# Mutating a minibinder against a bacterial nucleotidyl transferase domain protein

The target is a bacterial polymerase nucleotidyl transferase domain-containing protein.

Target sequence: MALSAHDTHLLRKYFAGKPVKRAYLFGSYARNTAVKGTSDIDILLELDYSKPIGMRFFSFQRELEDLLHNKVDVVTSDGISKYVLPYIEKDKILIYVATA

Starting binder sequence: SMEEYIRRFFKKLARELPPEKKGILKFMKNNFLQDYREGPEALREAAKELVYAVKRYLDLDPSVLDDFREFFSIVLPGDEERVERLIEALQ

All structures and binding effects described here are computed, and none has been measured.

## 1. Mutant F27Y/D35N

Predicted affinity is lower for F27Y/D35N than for the starting design, which remains the reference. In that design, binder Phe27 on helix 2 rests against target Phe57 and Phe58, while binder Asp35 touches target Gly54 and hydrogen-bonds to the Met55 backbone. The mutant cannot be placed reliably on the target. Either the added hydroxyl or the lost charge could be responsible.

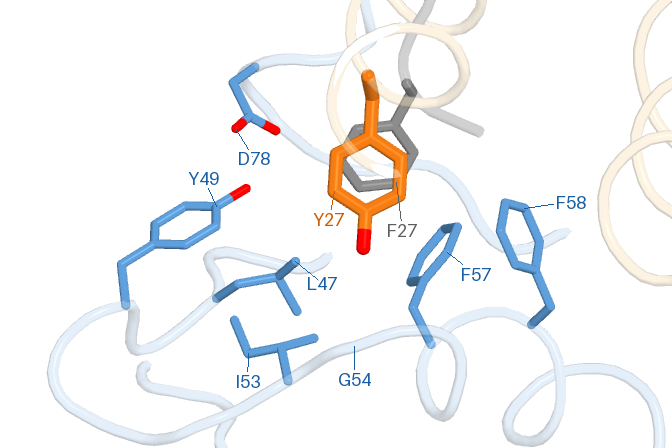
F27Y near target Leu47, Phe57, Phe58 and Asp78, with the old side chain gray, the new one orange and target residues blue. The close-ups each come from a single predicted structure, whose polar contacts are dashed; a bond that most other predictions lack is treated as absent in the text.

## 2. Mutant N31L

N31L comes out ahead in the prediction and becomes the reference. Binder Asn31, on helix 2, touches only target Gly54 and Met55. Leucine keeps these contacts and extends to Ile53, Phe57 and Phe58. The gain belongs to this mutation alone, probably because a nonpolar side chain covers this hydrophobic patch without the cost of stripping water from an amide.

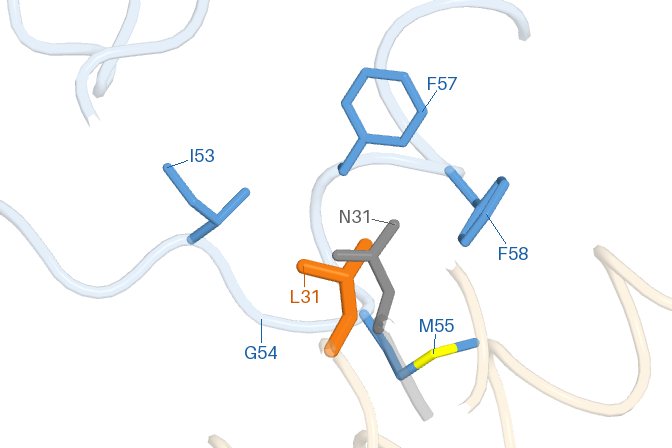
N31L with target Ile53, Gly54, Met55, Phe57 and Phe58.

## 3. Mutant P19E/G23P/F27M

With P19E/G23P/F27M, predicted affinity rises sharply, and all three mutations carry forward. Binder position 19 has no stable contact before or after. Gly23 has none either, but Pro23 lies against target Gly79 and Ile80. At binder position 27, phenylalanine contacts target Leu47, Phe57 and Phe58, whereas methionine keeps Phe57 and reaches Thr76, Asp78 and Gly79.

Binder Ile24 also settles against target Gly79, and their backbones form a hydrogen bond. Engaging this loop plausibly explains the gain, although no single mutation can be credited.

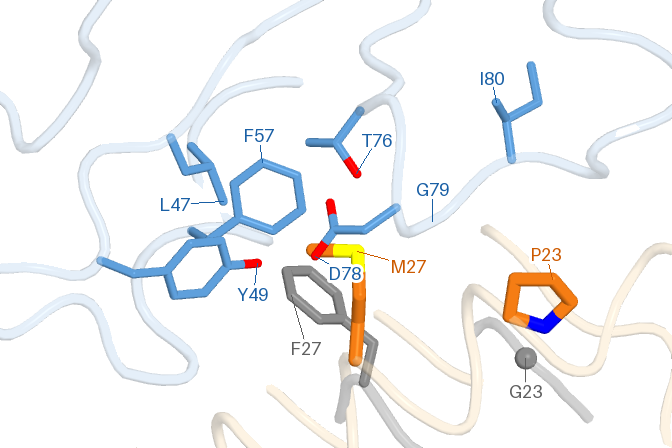
F27M and G23P with target Phe57, Thr76, Asp78, Gly79 and Ile80.

## 4. Mutant R56H/Y57W

R56H/Y57W leaves predicted affinity about level, so the reference stands. On binder helix 3, Arg56 leans on target Gln61, and histidine replaces that contact with a hydrogen bond. Binder Trp57 keeps the tyrosine's contact with target Phe58 and also reaches Gln61. Together the substitutions appear tolerated, but the new contacts bring no evident benefit.

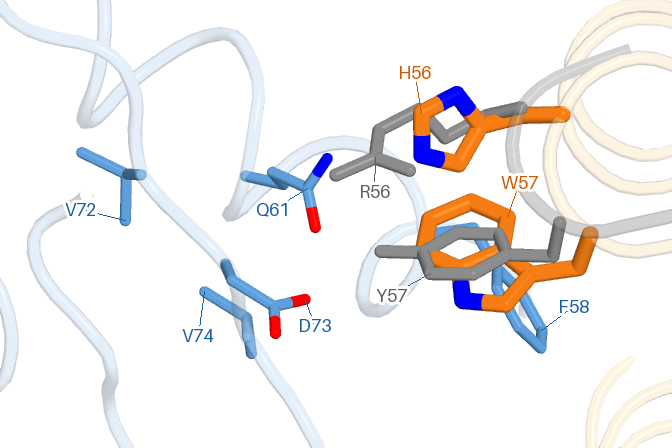
Y57W and R56H near target Phe58, Gln61 and Asp73.

## 5. Mutant E16M/Q34E

E16M/Q34E outperforms the reference in silico and replaces it. Binder position 16, on helix 1, makes no lasting target contact with either side chain. Binder Glu34 preserves the glutamine's hydrogen bonds to the backbone of target Ile53 and Gly54, and adds packing against Pro52 and Ile53. A carboxylate is a strong acceptor for backbone NH groups, which makes Q34E the more obvious explanation, but an indirect contribution from E16M remains possible.

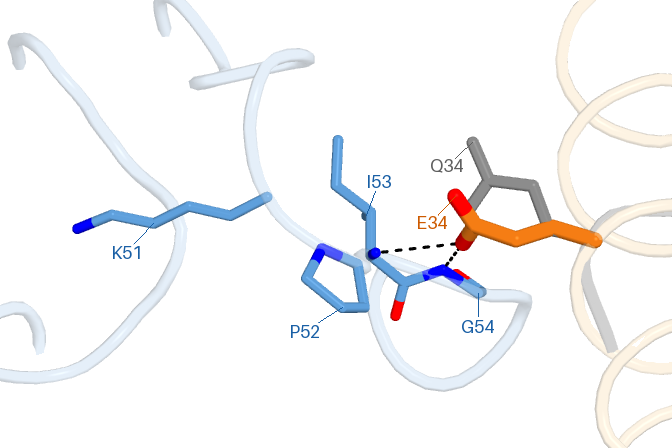
Q34E beside target Lys51, Pro52, Ile53 and Gly54.

## 6. Mutant L31K/E34D

L31K/E34D is much less likely to bind, by the model, and is dropped. No dependable binding geometry emerges. In the reference, binder Leu31 sits among target Ile53, Gly54, Met55 and Phe57, where a lysine's charge would probably be costly to bury. Aspartate at binder position 34 keeps the charge but may be too short to reach the target backbone. The two effects cannot be separated.

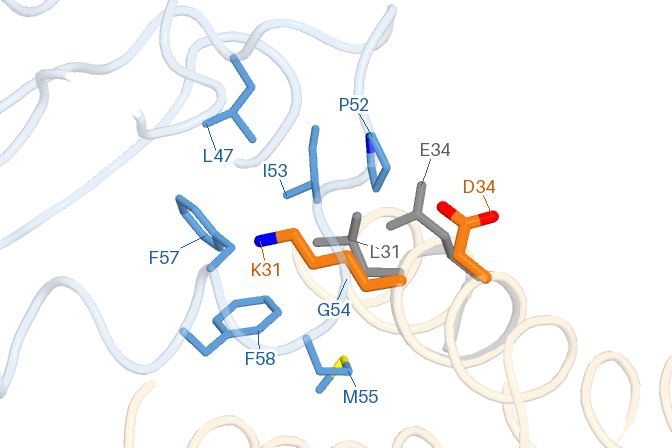
L31K/E34D laid onto the reference pose, near target Pro52, Ile53, Gly54, Met55 and Phe57.

## 7. Mutant E20T

E20T roughly ties with the reference in the prediction and is not kept. Binder Glu20 only grazes target Ser81, and threonine makes fuller contact with it. This position lies at the edge of the interface, where a little extra packing seems to matter little.

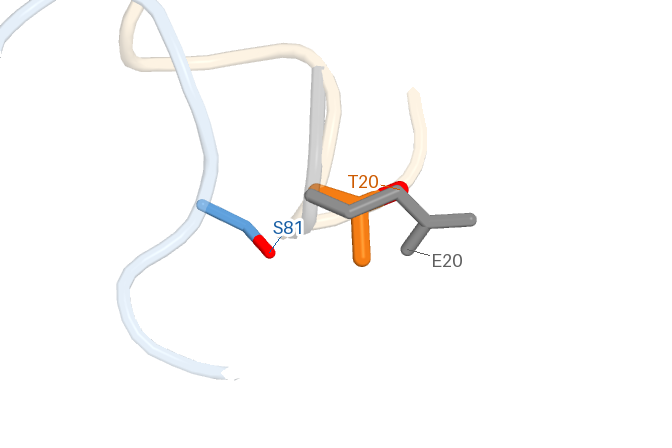
E20T beside target Ser81.

## 8. Mutant E49V/Y52F/Y57E

Predicted affinity falls with E49V/Y52F/Y57E, leaving the reference in place. Binder Val49 still touches target Met55 but cannot make the glutamate's salt bridge to Arg62. Binder Tyr52 lies against target Phe58 and Arg62 and hydrogen-bonds to Gln61, whereas phenylalanine merely brushes Phe58. Binder Glu57 gives up the tyrosine's contact with target Phe58.

Elsewhere, binder Arg56 trades a salt bridge with target Asp73 for a hydrogen bond to the Phe58 backbone, and binder Pro23 parts from target Ile80. The decline may reflect several losses along helix 3.

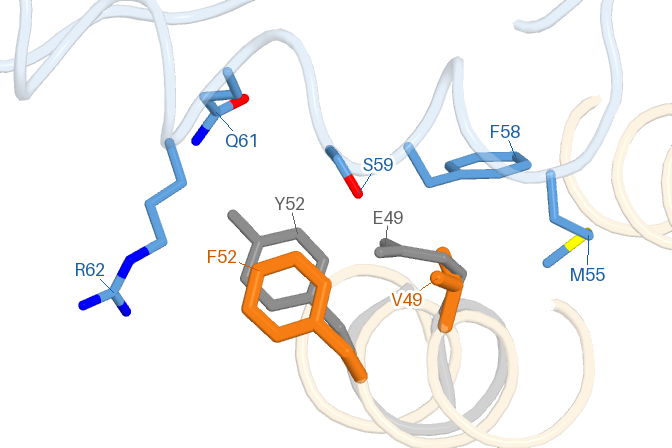
E49V and Y52F with target Met55, Phe58, Gln61 and Arg62.

## 9. Mutant P23R/E49R

P23R/E49R comes out far behind in the prediction and is set aside. The model finds no convincing complex, so only the old contacts offer clues. Binder Pro23 no longer provides its ring for target Gly79 and Ile80, and reversing the charge of binder Glu49 would turn attraction to target Arg62 into repulsion. Either change could be damaging.

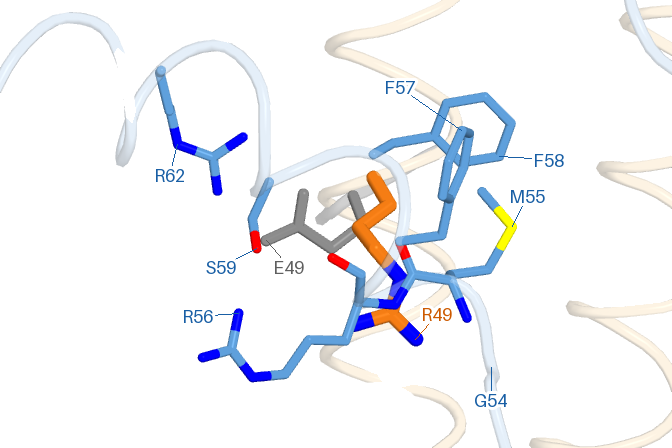
E49R laid onto the reference pose, near target Met55, Ser59 and Arg62.

## 10. Mutant M28N/Y52A/R56T

Predicted affinity is far lower for M28N/Y52A/R56T, and the reference holds. The mutant's position on the target is unresolved. In the reference, binder Met28 and Tyr52 both cover target Phe58, with Tyr52 also engaging Gln61 and Arg62. Binder Arg56 touches target Gln61 and pairs with Asp73. All three replacements are shorter, so they probably leave Phe58 less covered and the polar partners out of reach.

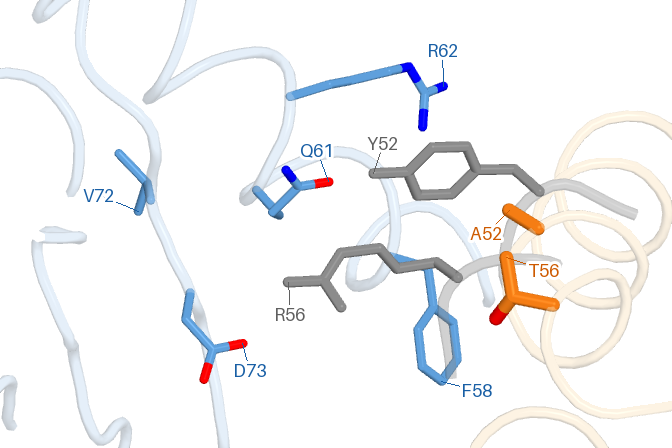
Y52A and R56T laid onto the reference pose, with target Phe58, Gln61, Arg62 and Asp73.

## 11. Mutant L50T/Y57W

L50T/Y57W underperforms heavily in silico and is discarded. The binder shifts, its position 50 losing target Met55 and its position 57 losing target Phe58. Also gone are binder Pro23's contact with target Ile80 and the hydrogen bonds from binder Ile24 and Tyr52 to target Gly79 and Gln61, respectively. Because Y57W is tolerated in mutant 4, suspicion falls on the smaller, more polar Thr50, though the backgrounds differ and L50T is not tested alone.

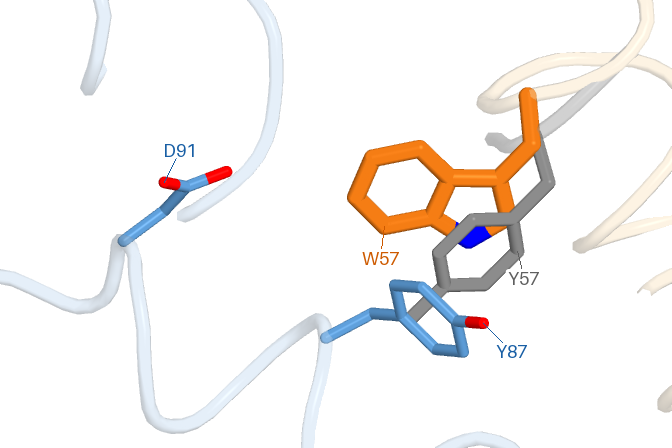
Y57W with the reference binder laid onto the new pose, showing target Tyr87 and Asp91.

## 12. Mutant F32W/D35N/R56T

By the model, F32W/D35N/R56T is far less likely to bind, so the reference is unchanged. No trustworthy arrangement of the two chains is found. Tryptophan may be too bulky where binder Phe32 meets target Met55. D35N removes a charge beside the backbone of that same methionine, and R56T rules out the salt bridge to target Asp73. Each mutation's share is unknown.

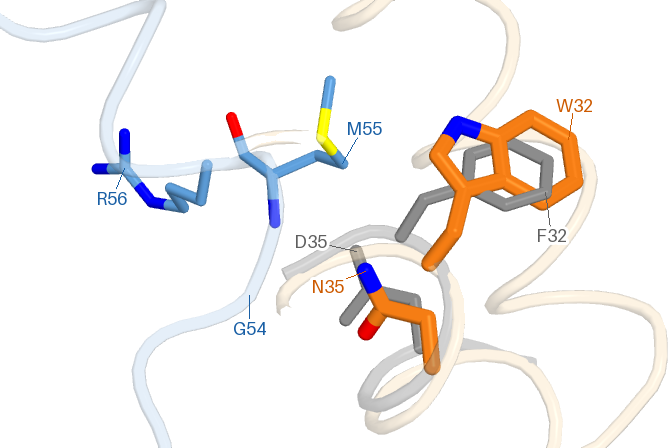
D35N and F32W laid onto the reference pose, beside the target's Gly54, Met55 and Arg56.

## 13. Mutant D35N

With D35N alone, predicted affinity falls steeply, and aspartate stays. Binder Asn35 still hydrogen-bonds to the target Met55 backbone but no longer rests on Gly54. Binder Met27 loses target Asp78, and binder Glu34 loses its packing on target Pro52 and Ile53. New contacts, from binder Leu31 to target Phe58 and a hydrogen bond from binder Tyr57 to target Gln61, do not compensate.

The two side chains are nearly the same size, which points to charge. Target Met55 lies at the start of a helix, where exposed NH groups typically favor a carboxylate. D35N may therefore also contribute to the outcomes of mutants 1 and 12.

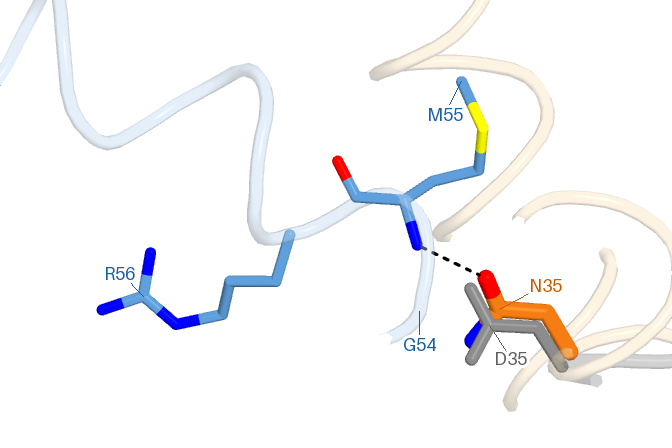
D35N beside the target's Gly54, Met55 and Arg56.

## 14. Mutant L31Y

L31Y finishes far behind the reference in the prediction and is not adopted. Binder Tyr31 retains the leucine's contacts with target Ile53, Gly54, Met55 and Phe57, adds Phe58 and Tyr49, and hydrogen-bonds to the latter. Binder Arg56 and Tyr57 also gain hydrogen bonds to target Gln61.

However, the backbone hydrogen bond between binder Ile24 and target Gly79 disappears, as does the packing of binder Pro23 and Glu34 on target Ile80 and Ile53, respectively. The larger ring may wedge helix 2 away from these loops, outweighing its local gains.

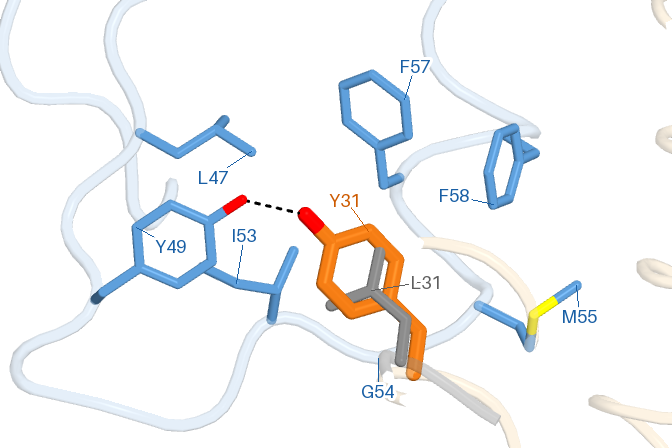
L31Y among target Tyr49, Ile53, Met55, Phe57 and Phe58.

## 15. Mutant D35S

Predicted affinity is much lower with D35S, and the reference is retained. The mutant has no well-defined placement. Serine is neutral and shorter than binder Asp35, so it probably cannot reproduce the interaction with target Gly54 and the Met55 backbone. Along with D35N, this suggests that hydrogen-bonding ability is insufficient here without the negative charge.

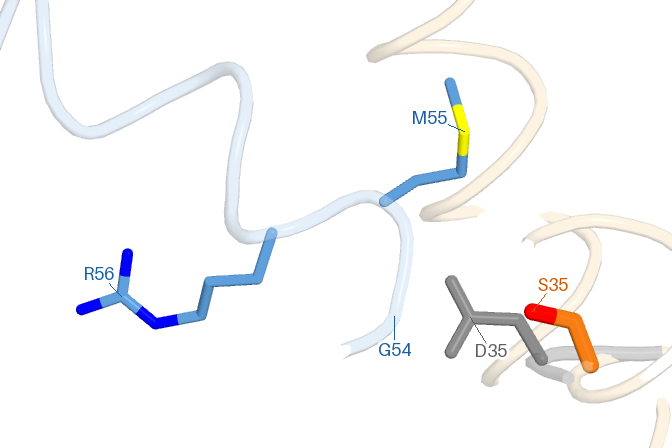
D35S laid onto the reference pose, near the target's Gly54, Met55 and Arg56.

## 16. Mutant P23W/M28L

P23W/M28L underperforms by a wide margin in silico and goes no further. Its docking is too uncertain to assign contacts. Tryptophan may not fit where compact binder Pro23 meets target Gly79 and Ile80, and branched leucine may suit target Phe58 less well than flexible binder Met28 does. Neither idea is tested separately.

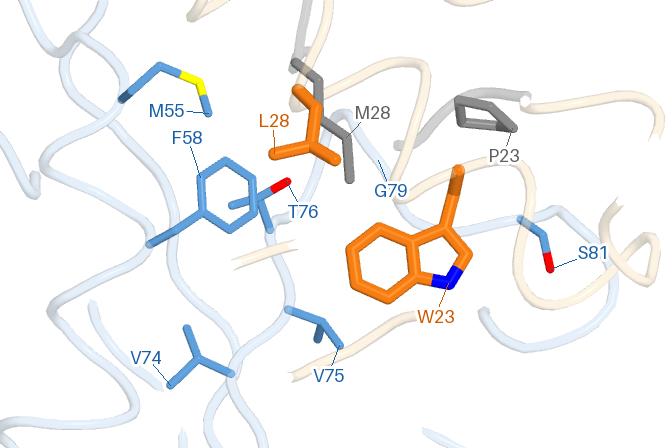
P23W/M28L with target Met55, Phe58, Thr76, Gly79 and Ser81.

## 17. Mutant Y52H

Predicted affinity is essentially unchanged by Y52H, so tyrosine stays. Binder His52 gives up the tyrosine's packing on target Phe58 and its hydrogen bond to Gln61, but remains against Arg62 and now hydrogen-bonds to it. One polar aromatic ring seems able to stand in for another, with the new bond perhaps offsetting the losses.

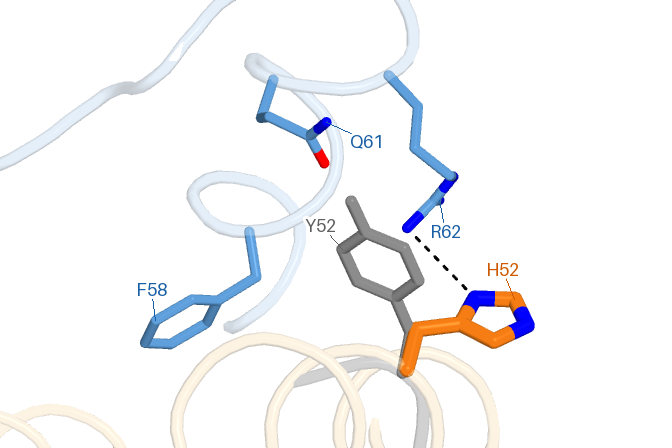
Y52H with target Phe58, Gln61 and Arg62.

## 18. Mutant A46F/R56Y

The model rates A46F/R56Y much less likely to bind, and the reference stands. Binder Ala46 touches target Met55, but phenylalanine finds no stable contact. Binder Tyr56 only skims target Arg62, abandoning the arginine's contact with Gln61 and salt bridge to Asp73. On helix 2, binder Pro23 loses target Ile80, and binder Ile24 loses target Phe58 and its backbone bond to Gly79. Added bulk on helix 3 may disturb how the whole binder sits.

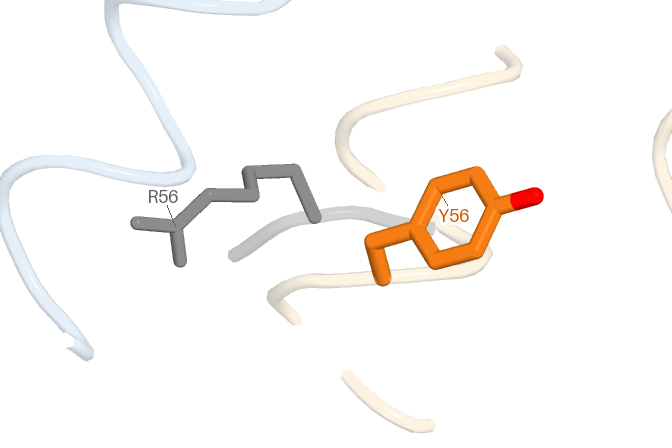
R56Y with the reference binder laid onto the new pose and no target residue near enough to draw.

## The best design and what the target wants

The best design is mutant 5, which carries E16M/P19E/G23P/F27M/N31L/Q34E relative to the start. Its predicted affinity is far higher than the starting design's, and its interface is modelled with confidence.

Final binder sequence: SMEEYIRRFFKKLARMLPEEKKPILKMMKNLFLEDYREGPEALREAAKELVYAVKRYLDLDPSVLDDFREFFSIVLPGDEERVERLIEALQ

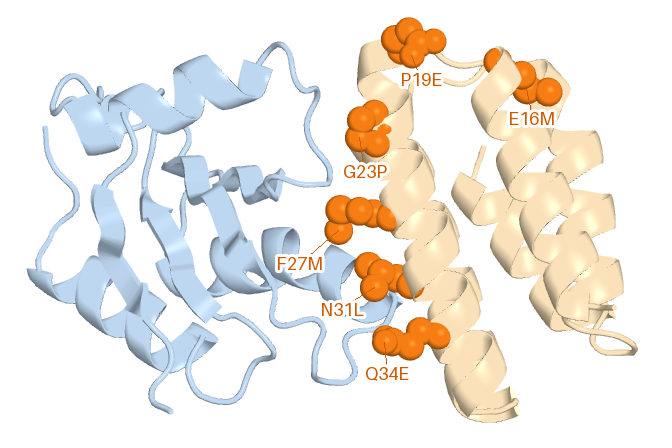
The final complex, with the target pale blue, the binder pale orange and side chains that differ from the start as orange spheres.

The predictions favor a closely fitted nonpolar surface over target Met55, Phe57 and Phe58. Leucine at binder position 31 has the clearest support, coming out ahead of both asparagine and tyrosine. Binder Met27, Met28, Phe32, Ala46, Leu50 and Ala53 complete this surface, although their individual contributions are not isolated.

On either side, the predictions favor anchoring helix 2 to the target backbone. Acidic binder residues face target Ile53 through Met55, with direct evidence for Asp35 and weaker evidence for Glu34. At the other end, binder Pro23, Ile24 and Met27 hold the loop around target Gly79. Every mutant seen to lose the backbone hydrogen bond there falls far behind in the prediction.

On helix 3, the favored design pairs binder Glu49 with target Arg62 and allows some latitude nearby: tyrosine or histidine at binder position 52, and either Arg56 with Tyr57 or His56 with Trp57.

The predictions argue against neutralizing binder Asp35 or putting a large ring at position 31. Combined mutants also caution against charge at 31, bulk at 23 or 46, a positive residue at 49 and a small polar one at 50. They favor preserving the fit at both ends of helix 2 over adding contacts at any one position.